# Mutations in a minibinder against a bacterial STAS/SEC14 domain-containing protein

Target sequence: MLEILPETEGKLLVAKASNKLTTKDYEDIFIPKLNKLIEQHGKIRILMFLDKSFSGWELGAAWDDAKFGIEHRKDFEKIAVVGGPKWVDWCTKIGGYFMSIEVNTAEASGFQKALDWIKA

Starting binder, 94 residues: SSLVSEEEIEEILERFKEAVKEIVKEAKERGESFSDLKNNILPLVIHAVPPILGAADDADEEESEENRRMLIDLAREIVEYALKVLREEEEESN

Computed backbone of the complex, before any changes:
């Protein structure tokens, strides 16, 4: 399940993921919002908070995430991922390294610090 | 830039294998289904391989054949390891 959080402002999208991220979460919520912000601002930033219940992606959602990320890689300035298991940390860092996107990861307790970083 | 060292390649692959091993360990501790295990392992591959192959394309444009080959090999090894683990775990669940 994906939820857009009220910290979202300007070119910054702040979202919360809980349980399994589904294809509907991406196609109905995430991708439309990302496209709108890219159209409005050109380059955008994302903070993703992974709730303790977060258990990964449906394969369709993983494809949507990867495809969107590659197609729009030049439209992202910064990405932060907060919480979640260690394997998501690896994914975030590898994606950022090879796509030349500035990334950061933090434990769940570091939400505010990550928010300050993504806004800087 | 897309240029990476052999040492960086080896580190990336080793950390991927460690991540997969942790996913399997947690799945067994929690009694998760093979379907749940697959849905936690395959996203790692799906998120990592496209960026690595994109970097290989960049290395080709920079005329770095050695770097291109290393990146393609890394992507292949990631896929092969994930599929090997999934096959082994599917056999155990049957």
């Amino acid at each position: 399940m994906l939820e857009i959080l009220p910290e979202t402002e300007g070119k910054l999208l702040v979202a919360k993921a809980s349980n399994k991220l589904t294809t509907k979460d991406y196609e109905d919520i995430f991708i439309p919002k990302l496209n709108k912000l890219i159209e409005q601002h050109g380059k955008i930033r994302i903070l993703m908070f992974l709730d303790k219940s977060f258990s990964g992606w449906e394969l369709g959602a993983a494809w949507d995430d990867a495809k969107f990320g590659i197609e729009h890689r030049k439209d992202f300035e910064k990405i932060a991922v907060v919480g979640g298991p260690k394997w998501v940390d690896w994914c975030t860092k590898i994606g950022g390294y090879f796509m030349s996107i500035e990334v950061n990861t933090a434990e769940a307790s570091g939400f505010q610090k990550a928010l300050d970083w993504i806004k800087a | 830039s897309s240029l990476v060292s052999e040492e960086e390649i080896e580190e990336i692959l080793e950390r991927f294998k460690e991540a997969v091993k942790e996913i399997v360990k947690e799945a067994k501790e929690r009694g998760e289904s093979f379907s749940d295990l697959k849905n936690n392992i395959l996203p790692l591959v799906i998120h990592a391989v496209p960026p690595i192959l994109g970097a290989a394309d960049d290395a080709d444009e920079e005329e770095s054949e050695e770097n291109r080959r290393m990146l393609i090999d890394l992507a292949r090894e990631i896929v092969e390891y994930a599929l090997k683990v999934l096959r082994e775990e599917e056999e155990e669940s049957n």

The site on the target, a bacterial STAS/SEC14 domain-containing protein, was largely helical and hydrophobic. One stretch presented Trp87, Trp90, Cys91, Ile94, Tyr97, Phe98 and Met99, and another Trp57, Leu59, Ala62, Trp63, Asp65 and Ile70. The binder met them mainly with helices 1 and 2. All structures and effects described here were computed, and none was measured. Each candidate was made by mutating the running best, initially the starting binder, and was compared with it.

## Helix 2 and the aromatic patch

The first candidate combined Asn39Ile and Pro50Trp in helix 2. Asn39 had grazed target Lys20, Trp57 and Leu59, while Pro50 had rested on target Ile70. Computed binding went down sharply, and no reliable pose emerged. Tryptophan may have been too large for the proline's place, although either mutation could have been responsible.

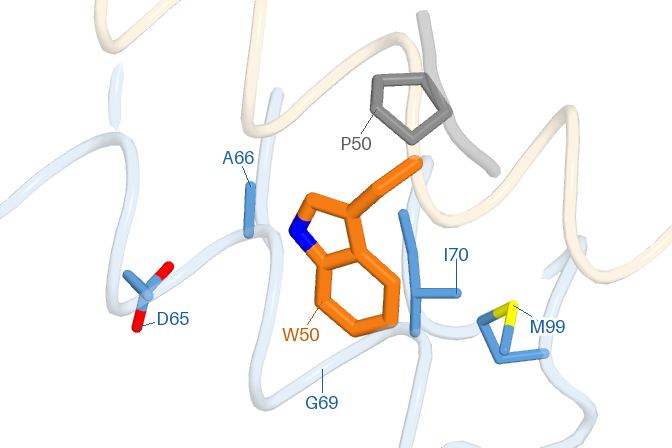
Pro50Trp near target Asp65, Ala66, Ile70 and Met99, with the old side chain gray, the new one orange and target residues blue. The close-ups each come from a single predicted structure, whose polar contacts are dashed; the text goes by what most predictions agree on, which may be fewer bonds.

Glu8Tyr in helix 1 was paired with Leu44Lys in helix 2. Glu8 had only brushed target Tyr97, whereas Leu44 had packed against target Trp87, Trp90 and Cys91. The candidate ranked far worse and could not be placed with confidence. Burying a charge among these nonpolar groups was a plausible cause.

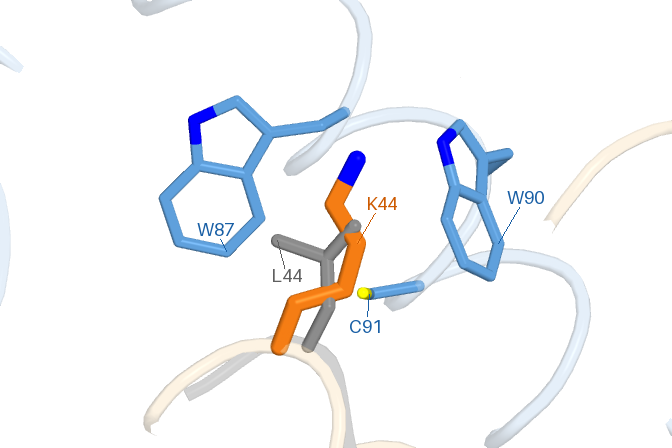
Leu44Lys with target Trp87, Trp90 and Cys91.

Ile12Val and Pro51Lys altered a helix 1 residue lying on target Ile94 and Phe98 and a helix 2 residue lying on target Ile70 and Met99. The result was a much poorer predicted binder with an uncertain pose. Both a shorter side chain and a new charge could have weakened the hydrophobic packing.

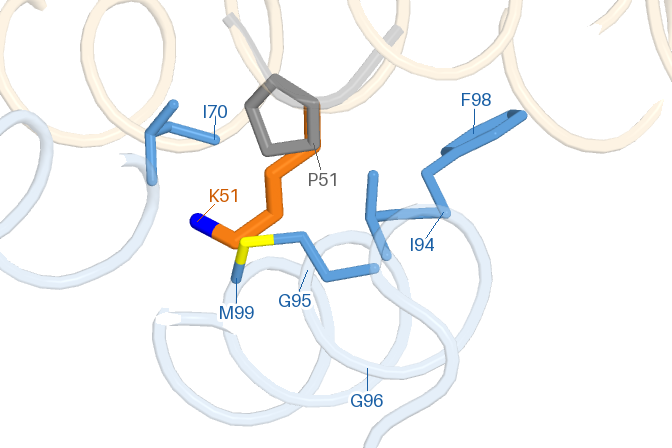
Pro51Lys, laid onto the earlier design's pose, near target Ile70, Ile94, Phe98 and Met99.

Ile52Lys alone replaced a helix 2 contact with target Phe98. It was predicted to destabilize the complex severely, leaving no dependable pose. The ring probably needed a nonpolar neighbor here, and lysine is costly to strip of water.

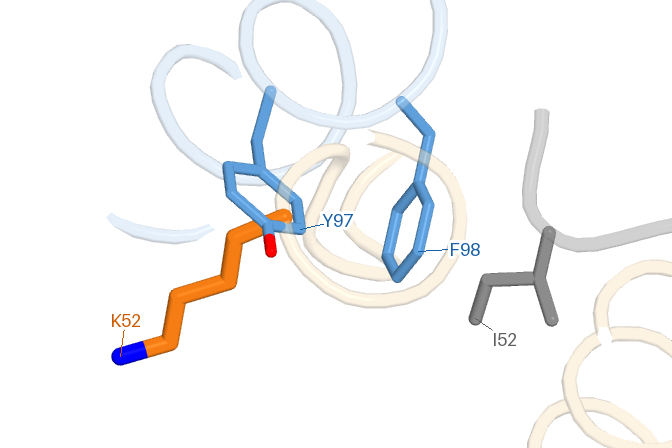
Ile52Lys, laid onto the earlier design's pose, beside target Tyr97 and Phe98.

Val4Pro, in the N-terminal loop, came with Leu44Met. Val4 had touched target Tyr97, and Leu44 target Trp87, Trp90 and Cys91. Computed binding went up, and this candidate became the running best. Pro4 reached both Tyr97 and Phe98, while Met44 kept the leucine's partners. Binder Ile12 also gained contact with target Trp90, and binder Pro43 with target Trp87. Proline may have steadied the loop and flexible methionine may have fitted the rings better, but their contributions were not separated.

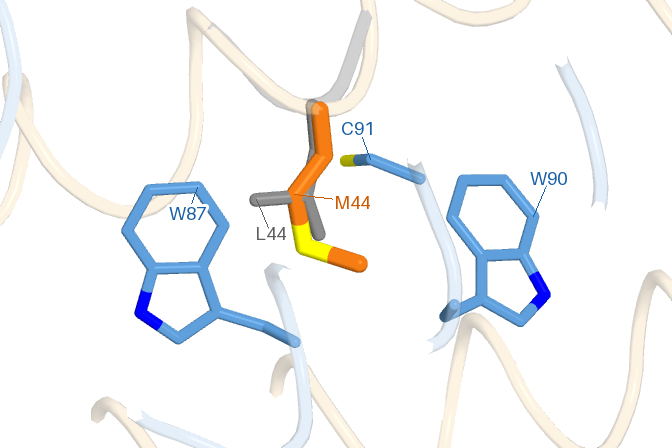
Leu44Met with target Trp87, Trp90 and Cys91.

Met44Trp then enlarged the side chain facing target Trp87, Trp90 and Cys91. This ranked far worse, with no trustworthy pose. The space apparently accommodated leucine or methionine but not a rigid double ring.

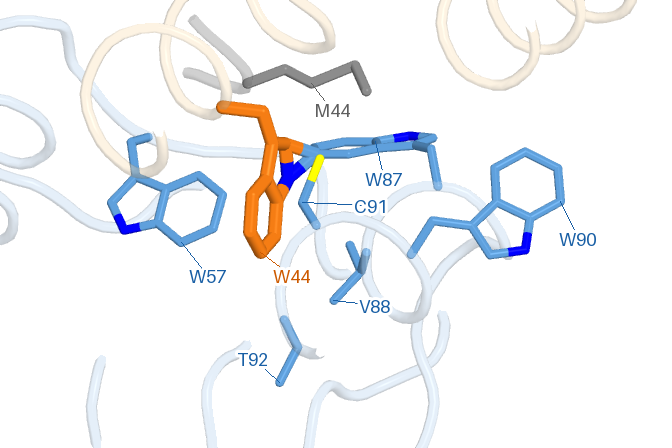
Met44Trp among target Trp57, Trp87, Trp90 and Cys91.

## The interface margins and helix 1

Asn40Tyr and Ile52Leu both lay in helix 2, where Asn40 had skimmed target Ser55, Gly56 and Trp87, and Ile52 had packed on target Phe98. Computed binding fell steeply, and the pose was unresolved. Tyrosine may have crowded the margin, or position 52 may have required isoleucine's shape as well as its hydrophobicity.

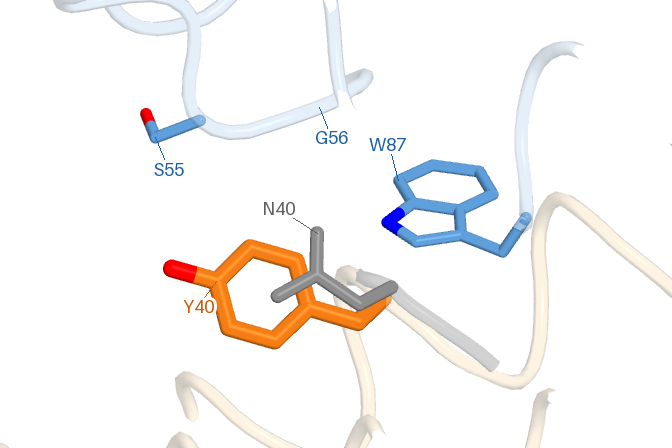
Asn40Tyr near target Ser55, Gly56 and Trp87.

Pro4Ala was combined with Asn39Leu. The proline had lain against target Tyr97 and Phe98, and the asparagine had made slight contact with target Lys20, Trp57 and Leu59. The pair made a far poorer predicted binder that lacked a convincing pose. Alanine may have loosened the loop, though this was also another hydrophobic replacement of Asn39.

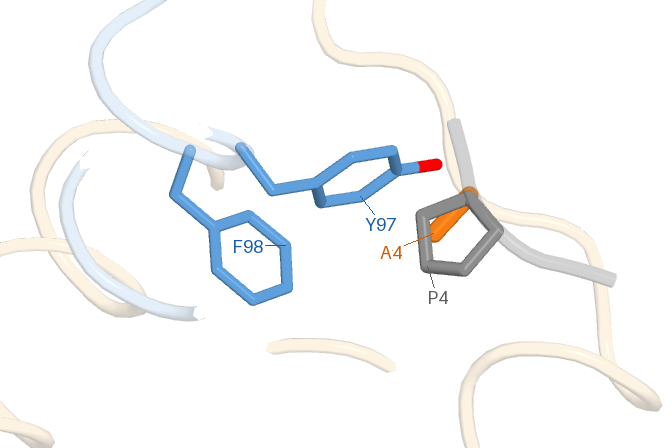
Pro4Ala beside target Tyr97 and Phe98.

Ile12Asn changed a residue that had packed on target Trp90, Ile94 and Phe98 and hydrogen-bonded to Trp90 through its backbone. The mutation was predicted to destabilize the complex greatly, and no pose was secure. A short polar amide was presumably a poor cover for this hydrophobic surface.

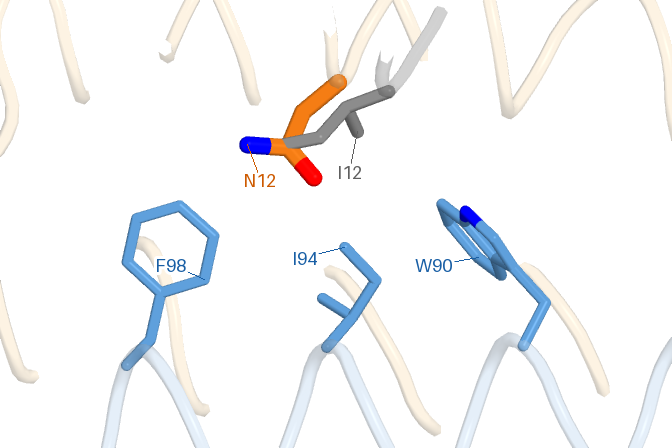
Ile12Asn with target Trp90, Ile94 and Phe98.

Glu8Tyr was tried again, now with Leu42Phe in helix 2. Glu8 had lain at the fringe of target Tyr97, and Leu42 against target Leu59. The candidate ranked much worse, without a credible pose. Phenylalanine may have been too bulky, but Glu8Tyr, common to this and an earlier loss, was also suspect.

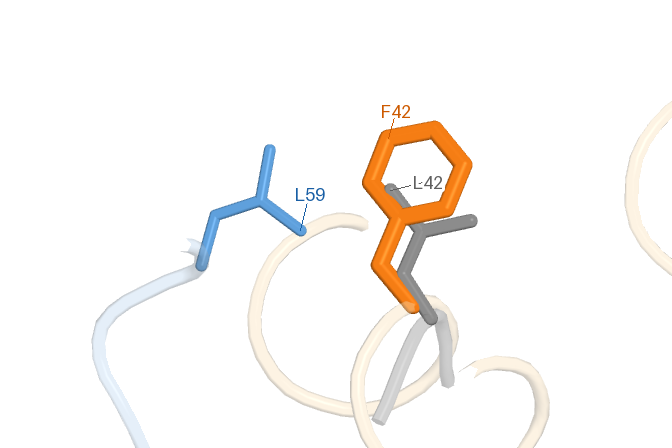
Leu42Phe beside target Leu59.

## Around the target's Trp87 and Trp90

Arg15Ser shortened a helix 1 residue that had scarcely reached target Trp90. The candidate was a better predicted binder and was carried forward. Ser15 hydrogen-bonded to Trp90, and binder Glu22 formed a salt bridge with target Lys86. Binder Ile12 lost its packing and hydrogen bond with Trp90, and binder Ala19 left target Trp87. The gain may have reflected the new polar contacts and the removal of a positive charge, which in the starting design had lain near target Lys93.

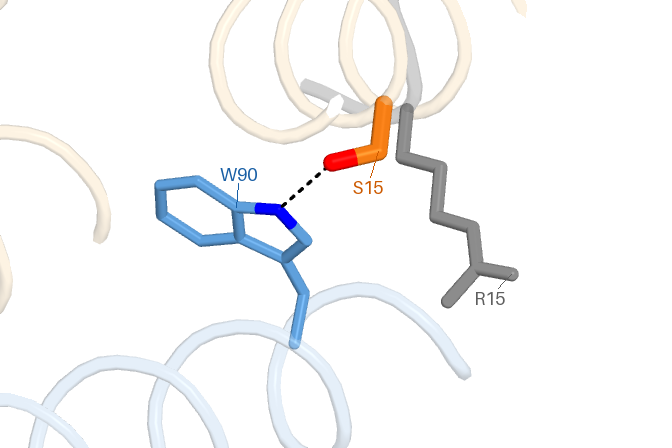
Arg15Ser beside target Trp90.

Ile23Val trimmed a helix 1 contact with target Trp87. Computed binding was essentially unchanged, and the running best was retained. Valine still packed on Trp87, suggesting that the missing carbon mattered little, although binder His47 no longer packed on target Asp65.

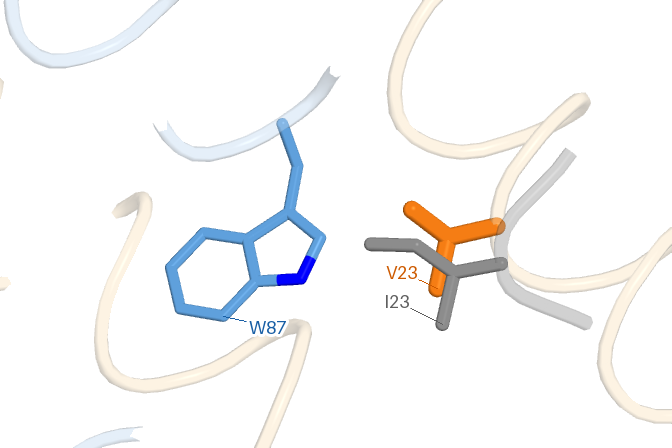
Ile23Val beside target Trp87.

Ser15Lys and Ala48Ser both faced target Trp90, to which Ser15 had hydrogen-bonded and on which Ala48, in helix 2, had packed. The candidate ranked worse. Ser48 kept its contact, but Lys15 only grazed the ring, and the salt bridge between binder Glu22 and target Lys86 disappeared. This resembled a reversal of Arg15Ser, although the hydroxyl at position 48 may also have carried a cost.

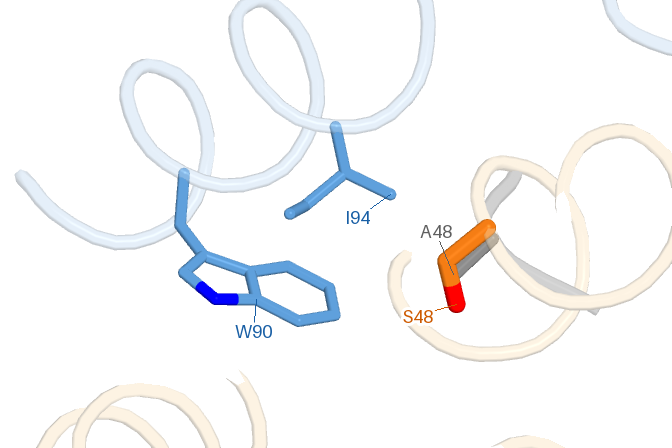
Ala48Ser near target Trp90 and Ile94.

Ile23Leu and Ala48Glu changed residues resting on target Trp87 and Trp90, respectively. Computed binding went down markedly. Leu23 stayed on Trp87, while Glu48 packed on target Trp90, Cys91 and Ile94 and hydrogen-bonded to the backbone of target Gly95. Further packing appeared elsewhere, including binder Leu74 on target Phe98. The cost of burying a carboxylate probably outweighed these additions, though it was not tested alone.

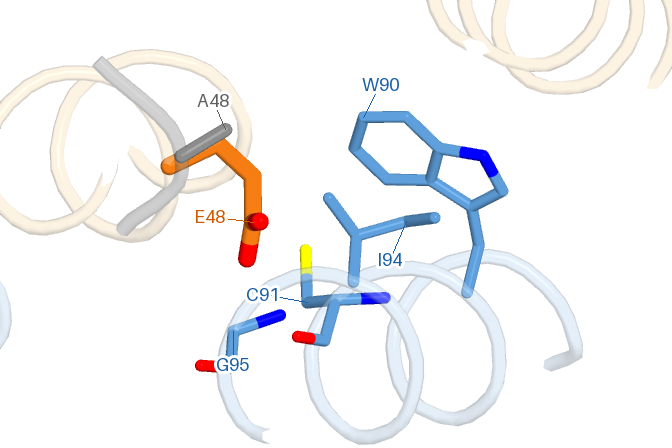
Ala48Glu among target Trp90, Cys91, Ile94 and Gly95.

Ile12Gln accompanied Ile78Met in helix 3. Ile12 had packed on target Ile94 and Phe98, while Ile78 had been at the limit of contact with target Trp90. Together they were predicted to destabilize the complex strongly. Gln12 kept the same neighbors and Met78 packed on Trp90, but binder Pro4, Pro43 and Pro51 lost contact with target Phe98, Trp87 and Ile70, respectively. As with asparagine, polarity at position 12 was a likely liability.

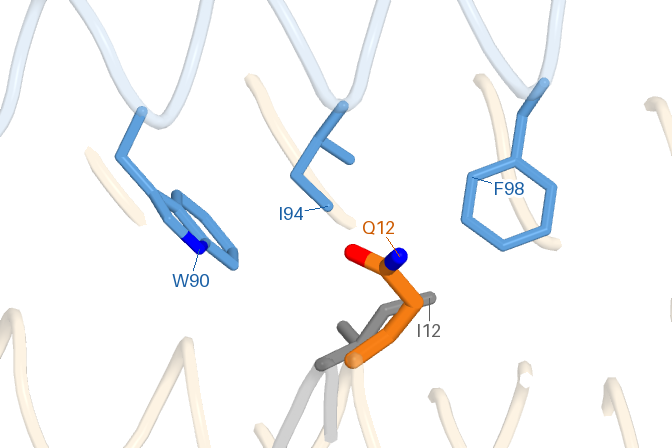
Ile12Gln with target Trp90, Ile94 and Phe98.

## The N-terminal loop and the start of helix 2

Ser2Asn was combined with Pro43Ser. Ser2 had lightly touched target Tyr97, and Pro43 had packed on target Leu59, Ala62 and Trp87. Computed binding went up substantially, making this the running best. Asn2 packed on Tyr97 and hydrogen-bonded to its backbone, while Ser43 retained only Trp87. Binder Asp36 gained a salt bridge with target Lys20 and binder Asn39 settled on target Leu59, although binder His47 lost its packing on target Asp65. Asparagine may have anchored the loop, and removing proline may have let helix 2 reseat, but neither effect was isolated.

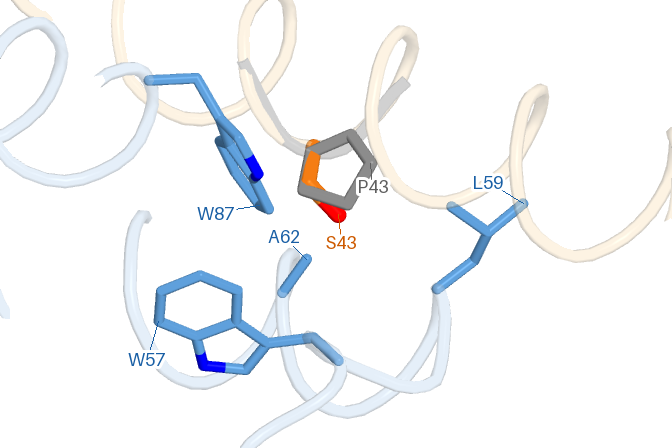
Pro43Ser near target Trp57, Leu59, Ala62 and Trp87.

Asn2Leu and Phe16Glu replaced the loop residue hydrogen-bonded to target Tyr97 and a helix 1 ring packed on target Trp90. This was a much poorer predicted binder. Leu2 hardly reached Tyr97, Glu16 lay on target Ile94 instead of Trp90, and binder Ser15 and Met44 also lost their interactions with Trp90. Leucine's side chain cannot hydrogen-bond, and glutamate probably disturbed the packing around the tryptophan.

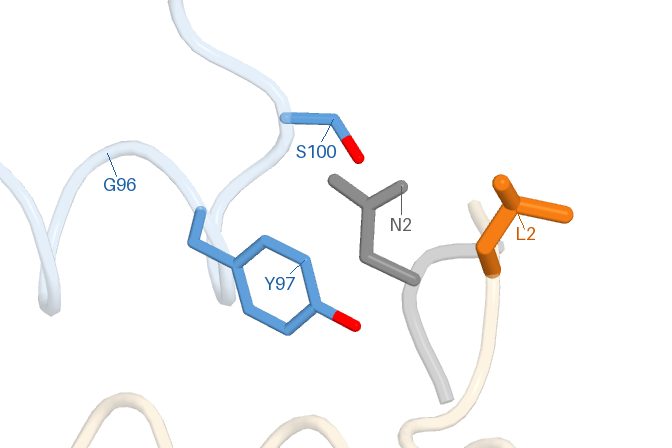
Asn2Leu near target Gly96, Tyr97 and Ser100.

Ser15Phe and Asn39Phe exchanged the hydrogen-bond partner of target Trp90 and a contact with target Leu59 for aromatic rings. The candidate ranked far worse. Phe15 packed on Trp90 without the hydrogen bond, and Phe39 found no consistent target partner. Binder Asn2 lost its hydrogen bond to target Tyr97, and binder Leu42 and His47 left target Leu59 and Ala66, respectively. The added bulk may have shifted the binder.

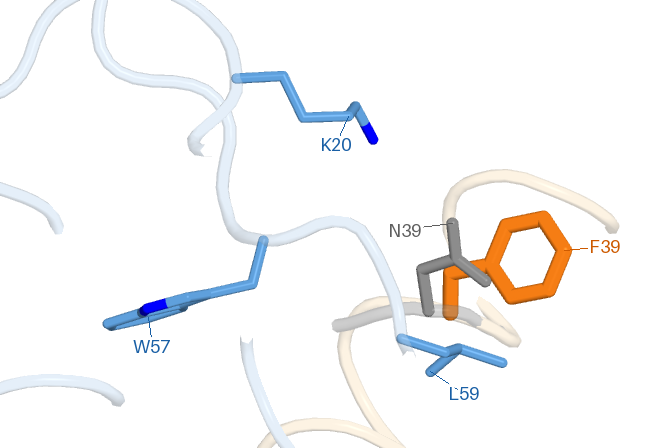
Asn39Phe near target Lys20, Trp57 and Leu59.

## The interface as a whole

The best design carried Ser2Asn, Val4Pro, Arg15Ser, Pro43Ser and Leu44Met. It ranked far better than the starting binder, and its interface was predicted with confidence.

Final binder: SNLPSEEEIEEILESFKEAVKEIVKEAKERGESFSDLKNNILSMVIHAVPPILGAADDADEEESEENRRMLIDLAREIVEYALKVLREEEEESN

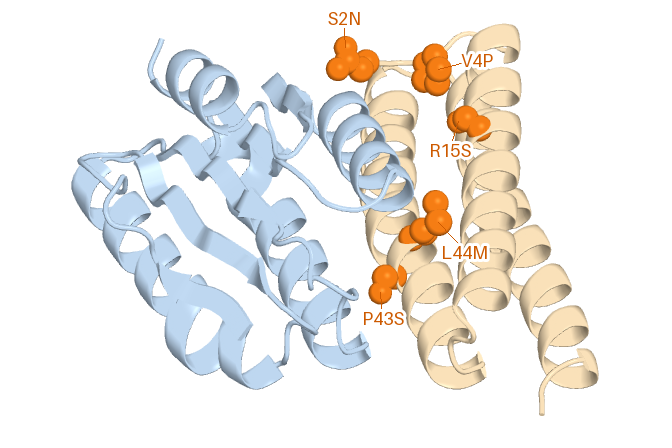
The final complex, with the target pale blue, the binder pale orange and side chains differing from the start shown as orange spheres.

The predictions favored nonpolar side chains of closely fitting size at the center. Binder Met44, Phe16, Ala48 and Ile23 (or valine) covered target Trp87 and Trp90, while binder Ile12, Ile52 and Pro4 surrounded target Phe98. Binder Leu42 met target Leu59, and Pro50 and Pro51 met target Ile70. Binder Ile46, on target Ala62 and Trp63, and His47, hydrogen-bonded to target Asp65, persisted but were never varied.

At the margins, the predictions favored small polar residues: binder Ser15 at target Trp90, Asn2 at the backbone of target Tyr97, and Ser43 at target Trp87, the latter two tested only together. Single mutations argued against asparagine at binder position 12, tryptophan at 44 and lysine at 52. Paired mutations suggested, less firmly, avoiding charges at 16, 44, 48 and 51, long or bulky residues at 15, and large hydrophobic replacements at 8, 39, 40, 42 and 50.